# Nanobody mutants against a SnoaL-like domain-containing protein

The target is a SnoaL-like domain-containing protein.

Target sequence: MTLNTPKTWDELPPTITTYLTAHEAKDAATAITVFAPDAVVTDEGHTYRGHDSISDWLCNAASEFSFTTEFVGATTPEAGGVDVVQHLEGDFPGGTADLHFRFTLDGALITRLVIEP

Starting nanobody, numbered sequentially along the chain: QVQLVESGGGLVQPGGSLRLSCAASGFSLLLADMYWVRQAPGKGPEWLSHMKAITDTTKYTDSVKGRFTISRDNAKNTLYLQMNSLKPDDTAVYYCVALSLGHPLRLYWGQGTQVTVSS

Predicted structure:
């Protein structure tokens, strides 16, 4: 039984590593290129549909906290897609958190991204 | 729109109990780190208790440990603070606070509810 086997960074689709790297660098221009035109992002229950909404989301996401992000691992759930776990550590209350980035791809493009703990 | 609305505050005698409620809307409180924070007159904020997203792991500051209990009801999307053995030093405005773990990391504060412990 190999379902949900951990994957390394080098085993991730380039689409996903491009997104994660661009997002961490606050490079919205690069980040938007990996989304399908009708892609949907759900972040903390709030939904952003299509390039205009997602681009606004990418550009306006100023954090009031300083933190680092570290890749922990990724899995391929039975339902499909890729589930990436990143560890956050910083000056926010509690100091640490783990976040799931659940990607659905169609070819080289993200069609759905869900971000949640 | 994210909203947090506290209720259940009031006047209570020393040794009494109160249960505070925090109704959340615009997000699932299971998906956020949740806190109770109080601010007494002339003092800075005191972070009393928190409940971690997903795992329900809880922590308490020493001043309330054993007397206060944080809990939640997922069906009602409501966070609670059960306060027992209340003391005059517990008099404060009590706030429900959510740490959004999304993009961006952000705090959301309720309006607060007054608790007054007086004989």
């Amino acid at each position: 039984m190999t379902l949900n086997t951990p994957k390394t960074w080098d085993e991730l689709p380039p689409t996903i590593t491009t997104y994660l790297t661009a997002h961490e660098a606050k490079d919205a221009a690069t980040a938007i290129t990996v989304f399908a035109p009708d892609a949907v992002v759900t972040d903390e229950g709030h939904t952003y549909r299509g390039h205009d909404s997602i681009s606004d989301w990418l550009c306006n996401a100023a954090s009031e906290f300083s933190f680092t992000t570290e890749f922990v691992g990724a899995t391929t759930p039975e339902a499909g897609g890729v589930d990436v776990v990143q560890h956050l550590e910083g000056d926010f209350p509690g100091g640490t958190a783990d976040l799931h980035f659940r990607f659905t791809l169609d070819g080289a493009l993200i069609t759905r991204l869900v971000i949640e703990p | 729109q994210v909203q947090l609305v506290e209720s259940g505050g009031g006047l209570v005698q020393p040794g009494g109990s109160l249960r505070l409620s925090c109704a959340a809307s615009g997000f699932s409180l299971l998906l956020a780190d949740m806190y109770w924070v109080r601010q007494a007159p002339g003092k800075g904020p005191e972070w009393l208790s928190h409940m971690k997203a997903i795992t329900d792991t809880t922590k308490y500051t020493d001043s309330v440990k054993g007397r206060f209990t944080i809990s939640r009801d997922n069906a009602k999307n409501t966070l609670y603070l059960q306060m027992n053995s209340l003391k005059p030093d517990d008099t404060a405005v009590y706030y429900c606070v959510a740490l959004s773990l999304g993009h961006p990391l952000r705090l959301y504060w309720g309006q607060g509810t007054q608790v007054t412990v007086s004989s």

All structures and binding effects here are model predictions, and experiments might show something different.

## G102->S

Versus the starting design, G102->S is predicted to bind worse. The nanobody's G102, in CDR3, makes a backbone hydrogen bond to target E44. The mutant has no reliable pose, so the contacts of serine are unknown. Glycine fits tight spaces and allows unusual backbone angles, and either property could matter here. The change is dropped.

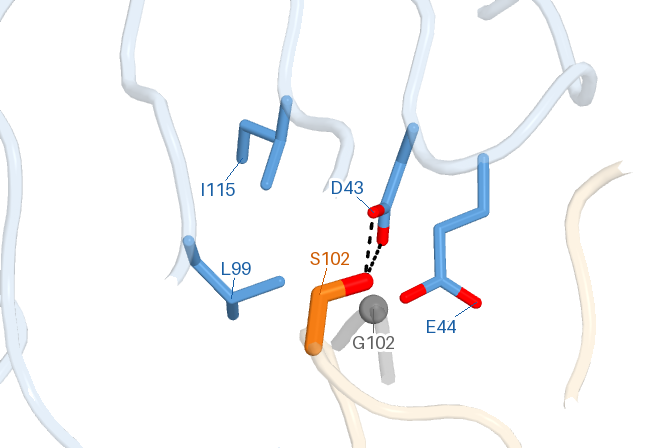
G102->S near target D43, E44, L99 and I115, with the old side chain gray, the new one orange and target residues blue. These views use one predicted model apiece and draw its polar contacts as dashes; some don't hold up in repeat predictions, and the text doesn't count them.

## L101->F/L105->G

The short version for L101->F/L105->G: likely much worse binding. In CDR3, L101 rests against target A97 and P117, while L105 meets the hydrophobic target residues F67, L88 and F92. The model cannot place the mutant with confidence. Glycine removes a greasy side chain and phenylalanine adds bulk, so either could be responsible. Both leucines stay.

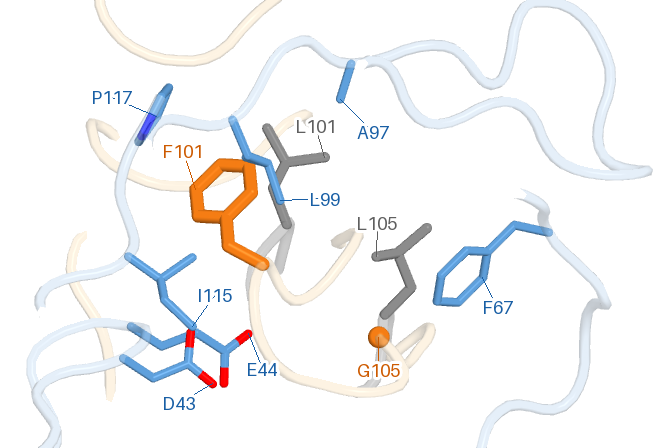
L101->F/L105->G with target E44, F67, A97 and P117.

## A53->W

The predicted effect of A53->W on affinity is strongly detrimental. The nanobody's A53, in CDR2, lies against P117, the last residue of the target chain. No dependable pose emerges with tryptophan, whose double ring may be too large for a spot occupied by a methyl group. Alanine is retained.

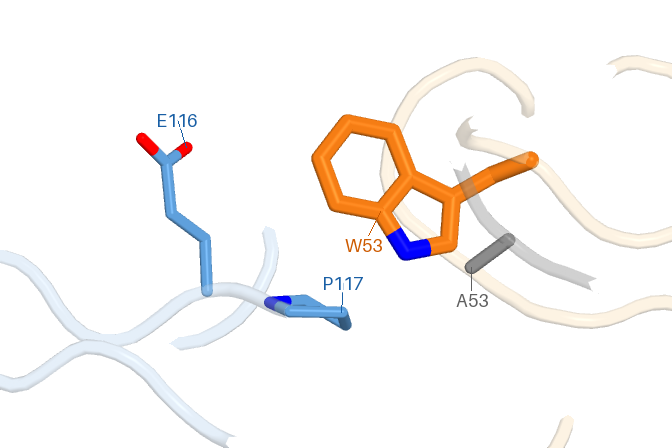
A53->W beside target E116 and P117.

## A53->I

The modelled interface for A53->I is likely far poorer than that of the current lead, still the starting design. Isoleucine could in principle extend the nonpolar contact with target P117, but the pose is again uncertain. Two larger hydrophobic residues now fare badly here, which suggests limited room. The change is discarded.

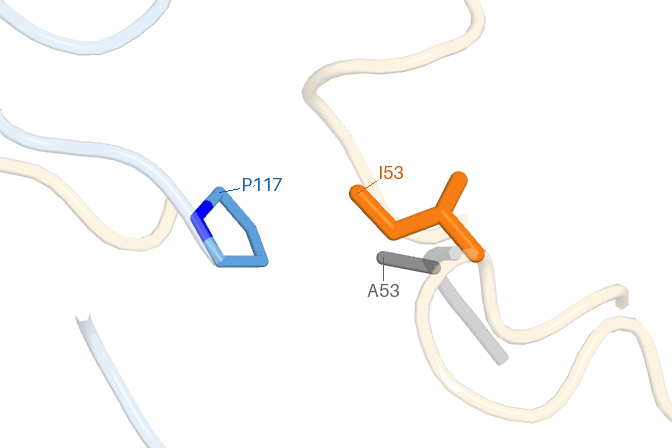
A53->I next to target P117.

## H103->Y

With H103->Y, predicted binding improves. The CDR3 histidine hydrogen-bonds to target H23, contacts target H23, W57 and A61, and bonds through its backbone to target D43 and W57. Tyrosine keeps the D43 bond and lies against target H23, F67 and F101.

Elsewhere in the nanobody, L105 gains contact with target F65, and G102 loses its bond to target E44. Better nonpolar packing among the target's aromatic rings plausibly outweighs the lost hydrogen bonds. This mutant becomes the current lead.

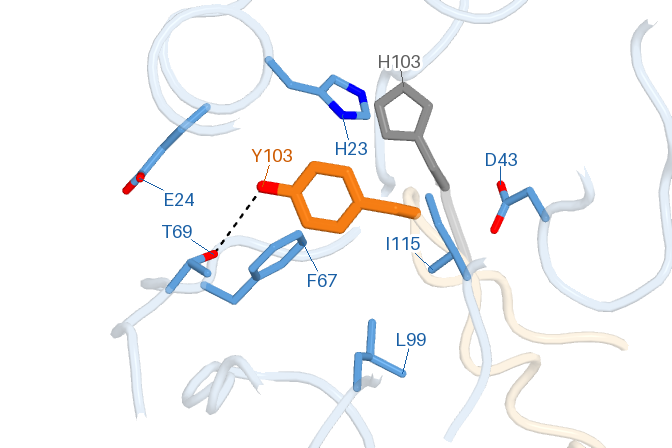
H103->Y with target H23, D43, F67 and their neighbors.

## L105->W/R106->F

Predicted affinity for the target after L105->W/R106->F is sharply reduced. In the current lead, L105 sits against target F65, F67 and F92, while R106 only grazes target N60, E64 and F65. The mutant yields no trustworthy pose. Tryptophan may overfill the space that leucine occupies, although the phenylalanine could also contribute. Neither change is kept.

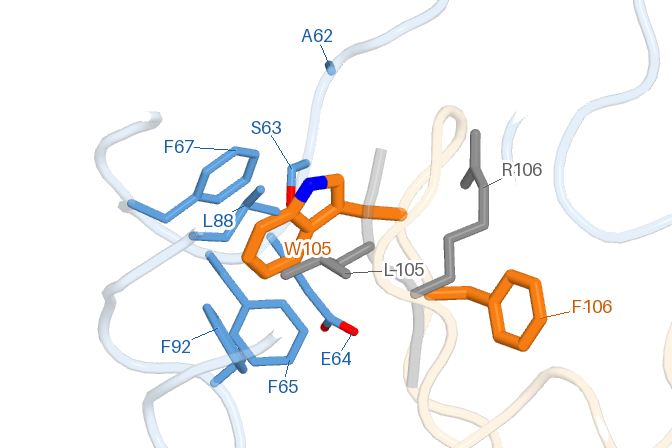
L105->W/R106->F laid onto the earlier design's pose, near target E64, F65, F67 and F92.

## T57->I/P104->A/R106->N

Versus the current lead, T57->I/P104->A/R106->N is expected to bind better. CDR2 position 57 has no stable target contact before or after. In CDR3, P104 touches target A61 and S63; alanine keeps the A61 contact and adds a backbone hydrogen bond to S63. N106 hydrogen-bonds to target E44, replacing an arginine that made only glancing contacts.

The nanobody's S100 also gains a bond to target E44 as L101 loses one, while Y103 and L105 lose contact with target F67 and F65, respectively. The new polar bonds may explain the gain, but no change can be credited alone. All three carry forward.

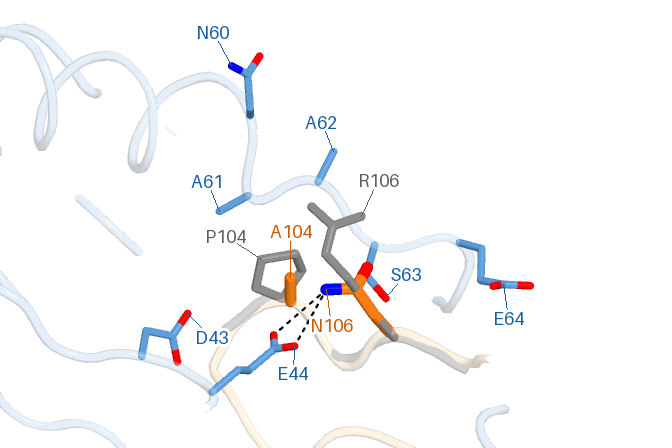
P104->A and R106->N with target E44, A61 and S63.

## G102->H/Y103->Q/L107->V

The short version for G102->H/Y103->Q/L107->V: likely worse binding. In the nanobody, H102 hydrogen-bonds to target D43 and touches target E44, both of which glycine only brushed. Q103 forms hydrogen bonds to target H23 and the W57 backbone, but gives up tyrosine's contact with target F101. V107 meets target F65 and P93 as leucine did, and nanobody L99 loses target P93.

The added hydrogen bonds may not repay the cost of burying polar groups or replacing glycine. The current lead stands.

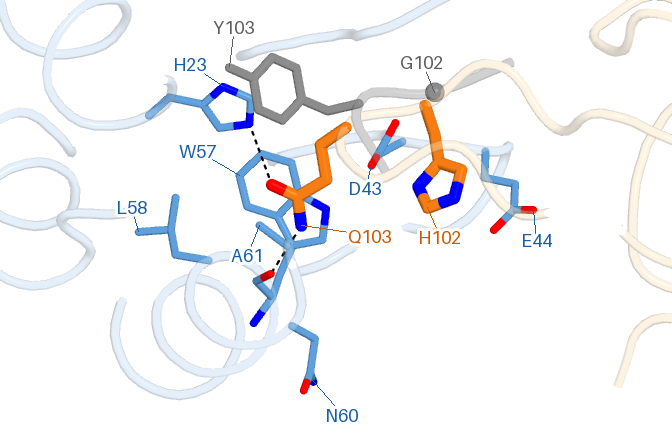
G102->H and Y103->Q with target H23, D43, E44 and W57.

## L31->I/L107->V

No effect on affinity is expected from L31->I/L107->V. CDR1 residue 31 still touches target P117, and CDR3 residue 107 still touches target F65 and P93. Nanobody A104 loses its contact with target A61. Both positions appear to tolerate a similar aliphatic side chain, but with no gain the pair is not adopted.

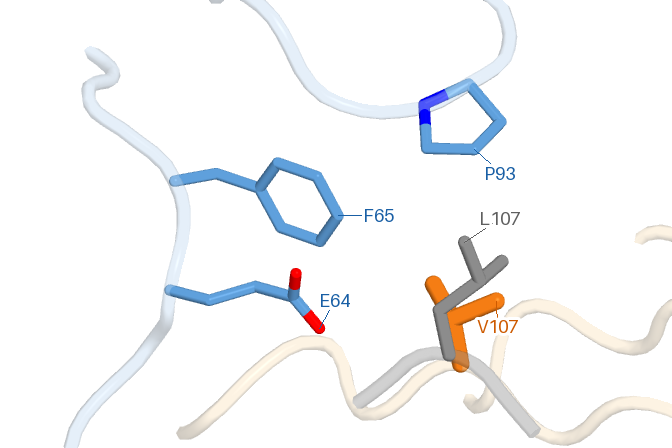
L107->V beside target E64, F65 and P93.

## G102->V

The modelled interface for G102->V is likely much poorer than that of the current lead. Valine presses against target D43 and E44, which glycine hardly reaches, and nanobody N106 and L107 gain hydrogen bonds to the target's A62–E64 loop.

These added contacts do not explain the loss. A branched side chain may strain CDR3 at a position suited to glycine, which would also fit the serine and histidine mutants. Glycine stays.

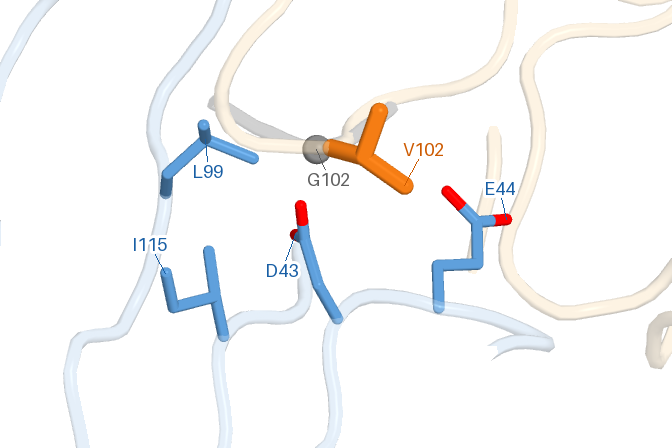
G102->V among target D43, E44, L99 and I115.

## S100->R/L107->V

With S100->R/L107->V, computed binding improves. The nanobody's S100 hydrogen-bonds to target E44; arginine stays against that residue but bonds to its backbone. V107 preserves the contacts with target F65 and P93. Nanobody N106 engages target E44 more extensively, while L99 and A104 lose contact with target P93 and A61, respectively.

A positive charge may suit this acidic part of the target. L107->V was part of a neutral pair earlier, which points toward arginine without isolating it. Both changes enter the current lead.

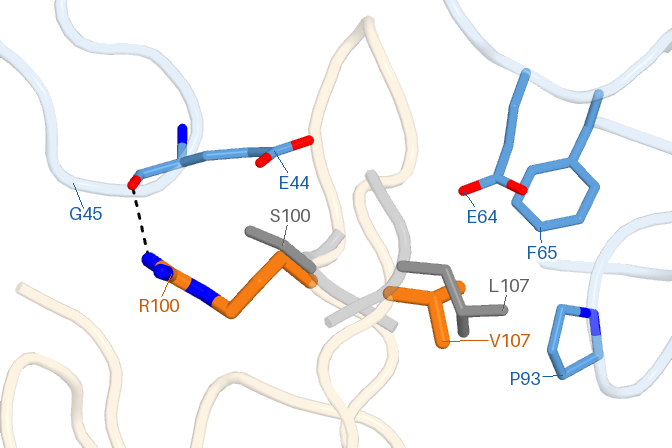
S100->R/L107->V with target E44, G45, F65 and P93.

## Y103->E/L105->Y

Expected affinity for the target after Y103->E/L105->Y is greatly reduced. In the current lead, Y103 lies against target H23 and A61, and L105 against target F67, L88 and F92. The mutant's placement is unreliable. Glutamate would bring a negative charge near target D43, and tyrosine would put extra bulk and a hydroxyl into a hydrophobic patch. Either could be costly, and both are dropped.

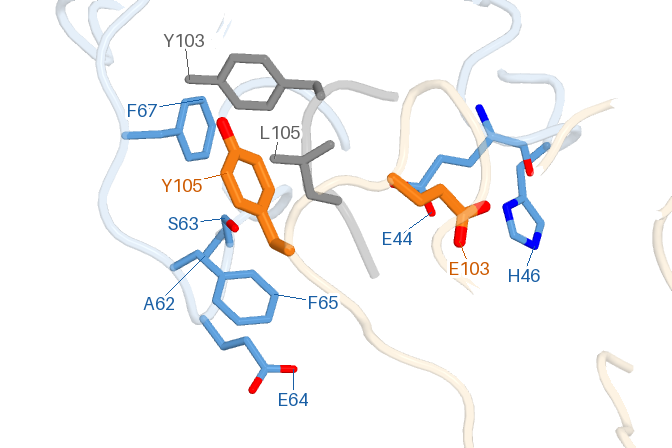
Y103->E/L105->Y laid onto the earlier design's pose, near target E44, H46, F65 and F67.

## K52->L/A104->K/L105->R

Versus the current lead, K52->L/A104->K/L105->R is predicted to bind far worse. Beforehand, CDR2 residue K52 only skims target T96, A104 makes a backbone bond to target S63, and L105 occupies the hydrophobic patch. The model settles on no convincing pose. A charged arginine among target F67, L88 and F92 is a plausible cause, though the three changes cannot be separated. None is retained.

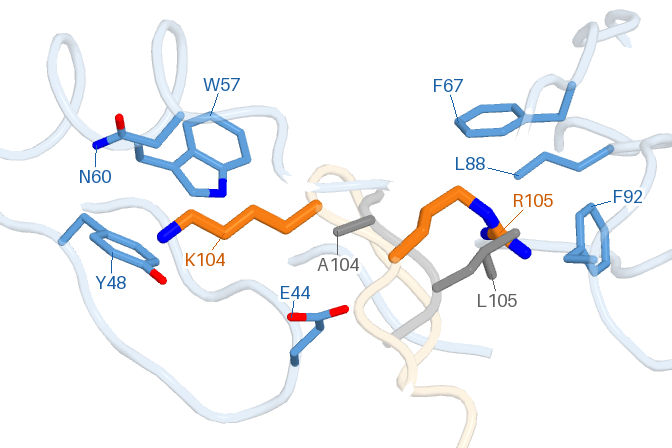
A104->K and L105->R with target E44, W57, F67, L88 and F92.

## Y35->H/L99->F

The short version for Y35->H/L99->F: likely much worse binding. The CDR1 tyrosine lies against target P93 and hydrogen-bonds to the backbone of target P93 and G94. Histidine keeps the packing but loses the bonds, probably because it has a shorter reach. In CDR3, F99 keeps leucine's contact with target F92 and adds P93. The missing bonds may account for the decline, although phenylalanine could also crowd this loop. The current lead is unchanged.

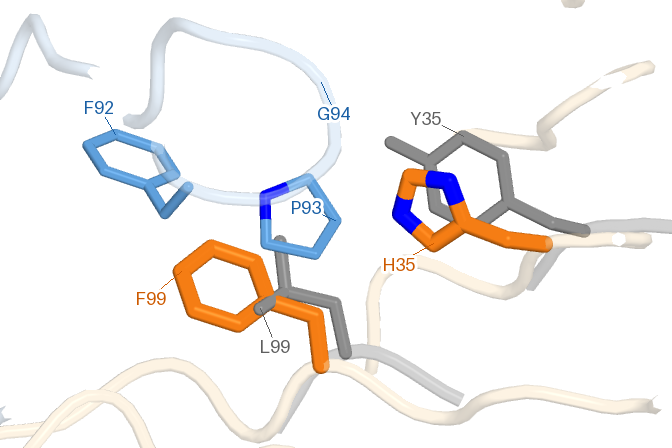
Y35->H/L99->F against target F92, P93 and G94.

## Y103->V/A104->M

The predicted effect of Y103->V/A104->M on affinity is beneficial. Valine gives up tyrosine's contacts with target H23 and A61, keeps the backbone bond to target D43, and nestles against target D43 and W57. Methionine retains alanine's backbone bond to target S63, adds one to target E44, and spreads across target E44, A61 and A62.

Nanobody L105 regains target F65, while N106 loses its packing against target E44. A smaller residue at 103 and a longer one at 104 may fit this surface better as a pair. The mutant becomes the current lead.

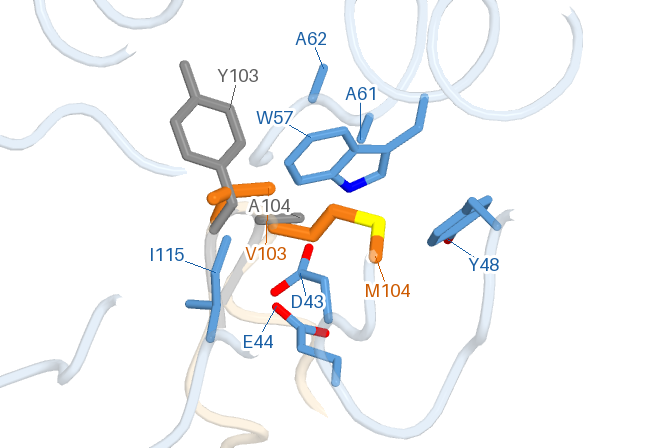
Y103->V/A104->M with target D43, E44, W57, A61 and A62.

## G102->Y/V107->W

The modelled interface for G102->Y/V107->W is likely far poorer than that of the current lead. There, G102 makes a backbone bond to target E44, and V107 rests on target F65 and P93. The mutant's contacts cannot be established. The loss agrees with every other replacement of G102, though the large tryptophan may add to it. Neither change carries forward.

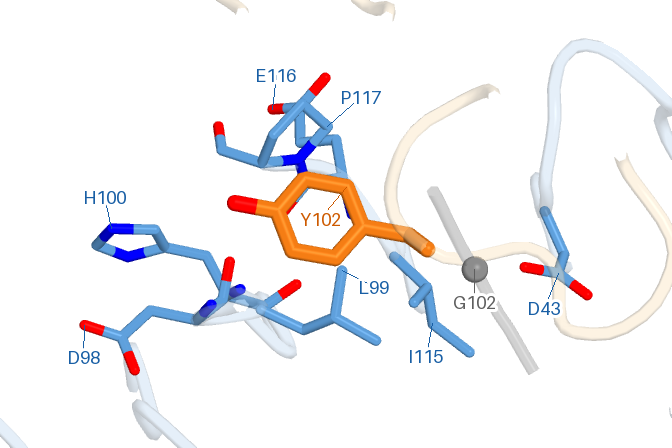
G102->Y laid onto the earlier design's pose, near target D43, L99, I115 and P117.

## Y35->V/M104->N

With Y35->V/M104->N, predicted binding weakens greatly. Valine scarcely reaches target P93 and loses tyrosine's hydrogen bonds to the target backbone. Asparagine bonds to target A62 and S63 but gives up methionine's contacts with target E44 and A61.

Nanobody V103 and N106 gain some packing, while L105 loses target F65. Both changes remove interactions, so either may be responsible, although this again points to the importance of Y35. Both are dropped.

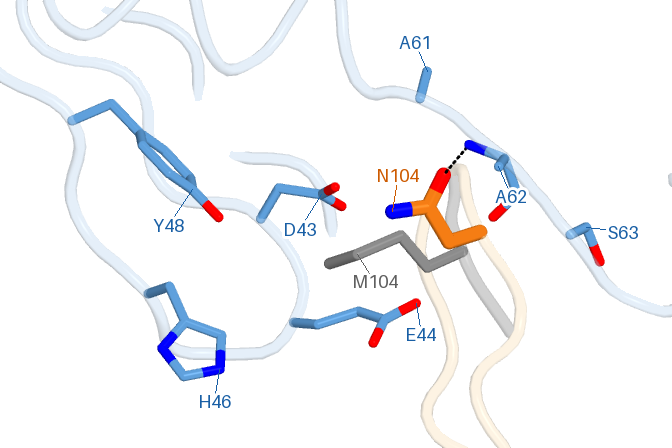
M104->N with target E44, A61, A62 and S63.

## D33->F

Computed affinity for the target after D33->F is reduced. The CDR1 aspartate makes only slight contact with target T96, whereas phenylalanine lies against target F92, G94 and A97. Nanobody H50 and K52 also gain contacts with the target's G94–T96 stretch.

However, nanobody Y35 loses its bond to target G94, A53 loses target P117, and V103 no longer packs against target D43. The ring may shift the nanobody enough to disturb more useful contacts than it creates. Aspartate stays.

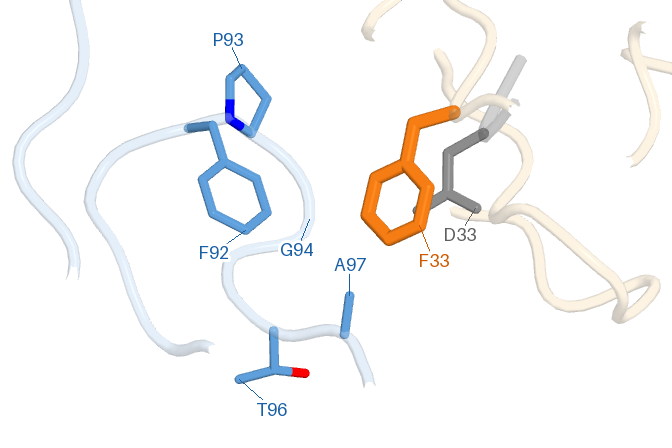
D33->F against target F92, P93, G94, T96 and A97.

## The resulting design

The best design is the lead established by Y103->V/A104->M. Relative to the start, it carries T57->I/S100->R/H103->V/P104->M/R106->N/L107->V. It is predicted to bind far better than the starting nanobody, and its interface is modelled with confidence.

Sequence: QVQLVESGGGLVQPGGSLRLSCAASGFSLLLADMYWVRQAPGKGPEWLSHMKAITDITKYTDSVKGRFTISRDNAKNTLYLQMNSLKPDDTAVYYCVALRLGVMLNVYWGQGTQVTVSS

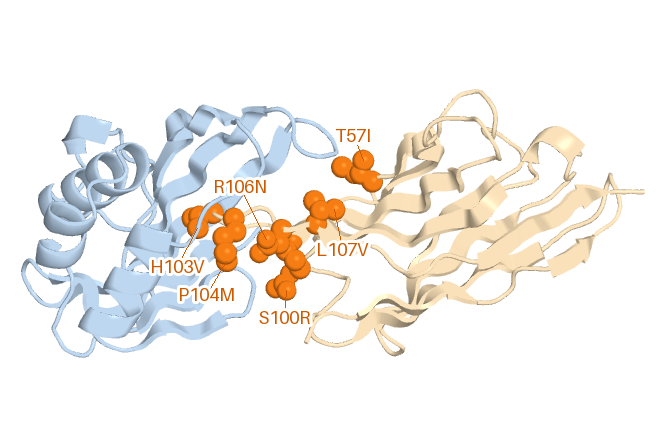
The whole complex, with the target pale blue, the nanobody pale orange and side chains that differ from the start as orange spheres.

## What the predictions favor

CDR3 carries most of the interface. The predictions favor leucine at nanobody position 105, against target F65, F67, L88 and F92. Every mutant with a smaller, aromatic or charged residue there fares far worse, though each includes other changes. Glycine is favored at 102, where even serine lowers predicted binding.

Around target D43 and E44, the preferred loop supplies backbone hydrogen bonds, supported by nanobody R100 and N106. A largely nonpolar residue is favored at 103, and the best pairing tried is V103 against target W57 with M104 across target A61 and A62. Leucine or valine at 107 suits target F65 and P93.

Outside CDR3, the predictions favor Y35, which both packs against and hydrogen-bonds to the target's P93–G94 loop, with framework W47 also on target P93. Nanobody L31, A53, I54 and L101 gather around target P117, and position 53 appears to need a small side chain.

The changes to avoid are added bulk at nanobody positions 33, 53 and 102, loss of the tyrosine at 35, and probably any charge at 105 or negative charge at 103. Extra contacts alone are a poor guide, since G102->V and D33->F both add some while weakening predicted binding.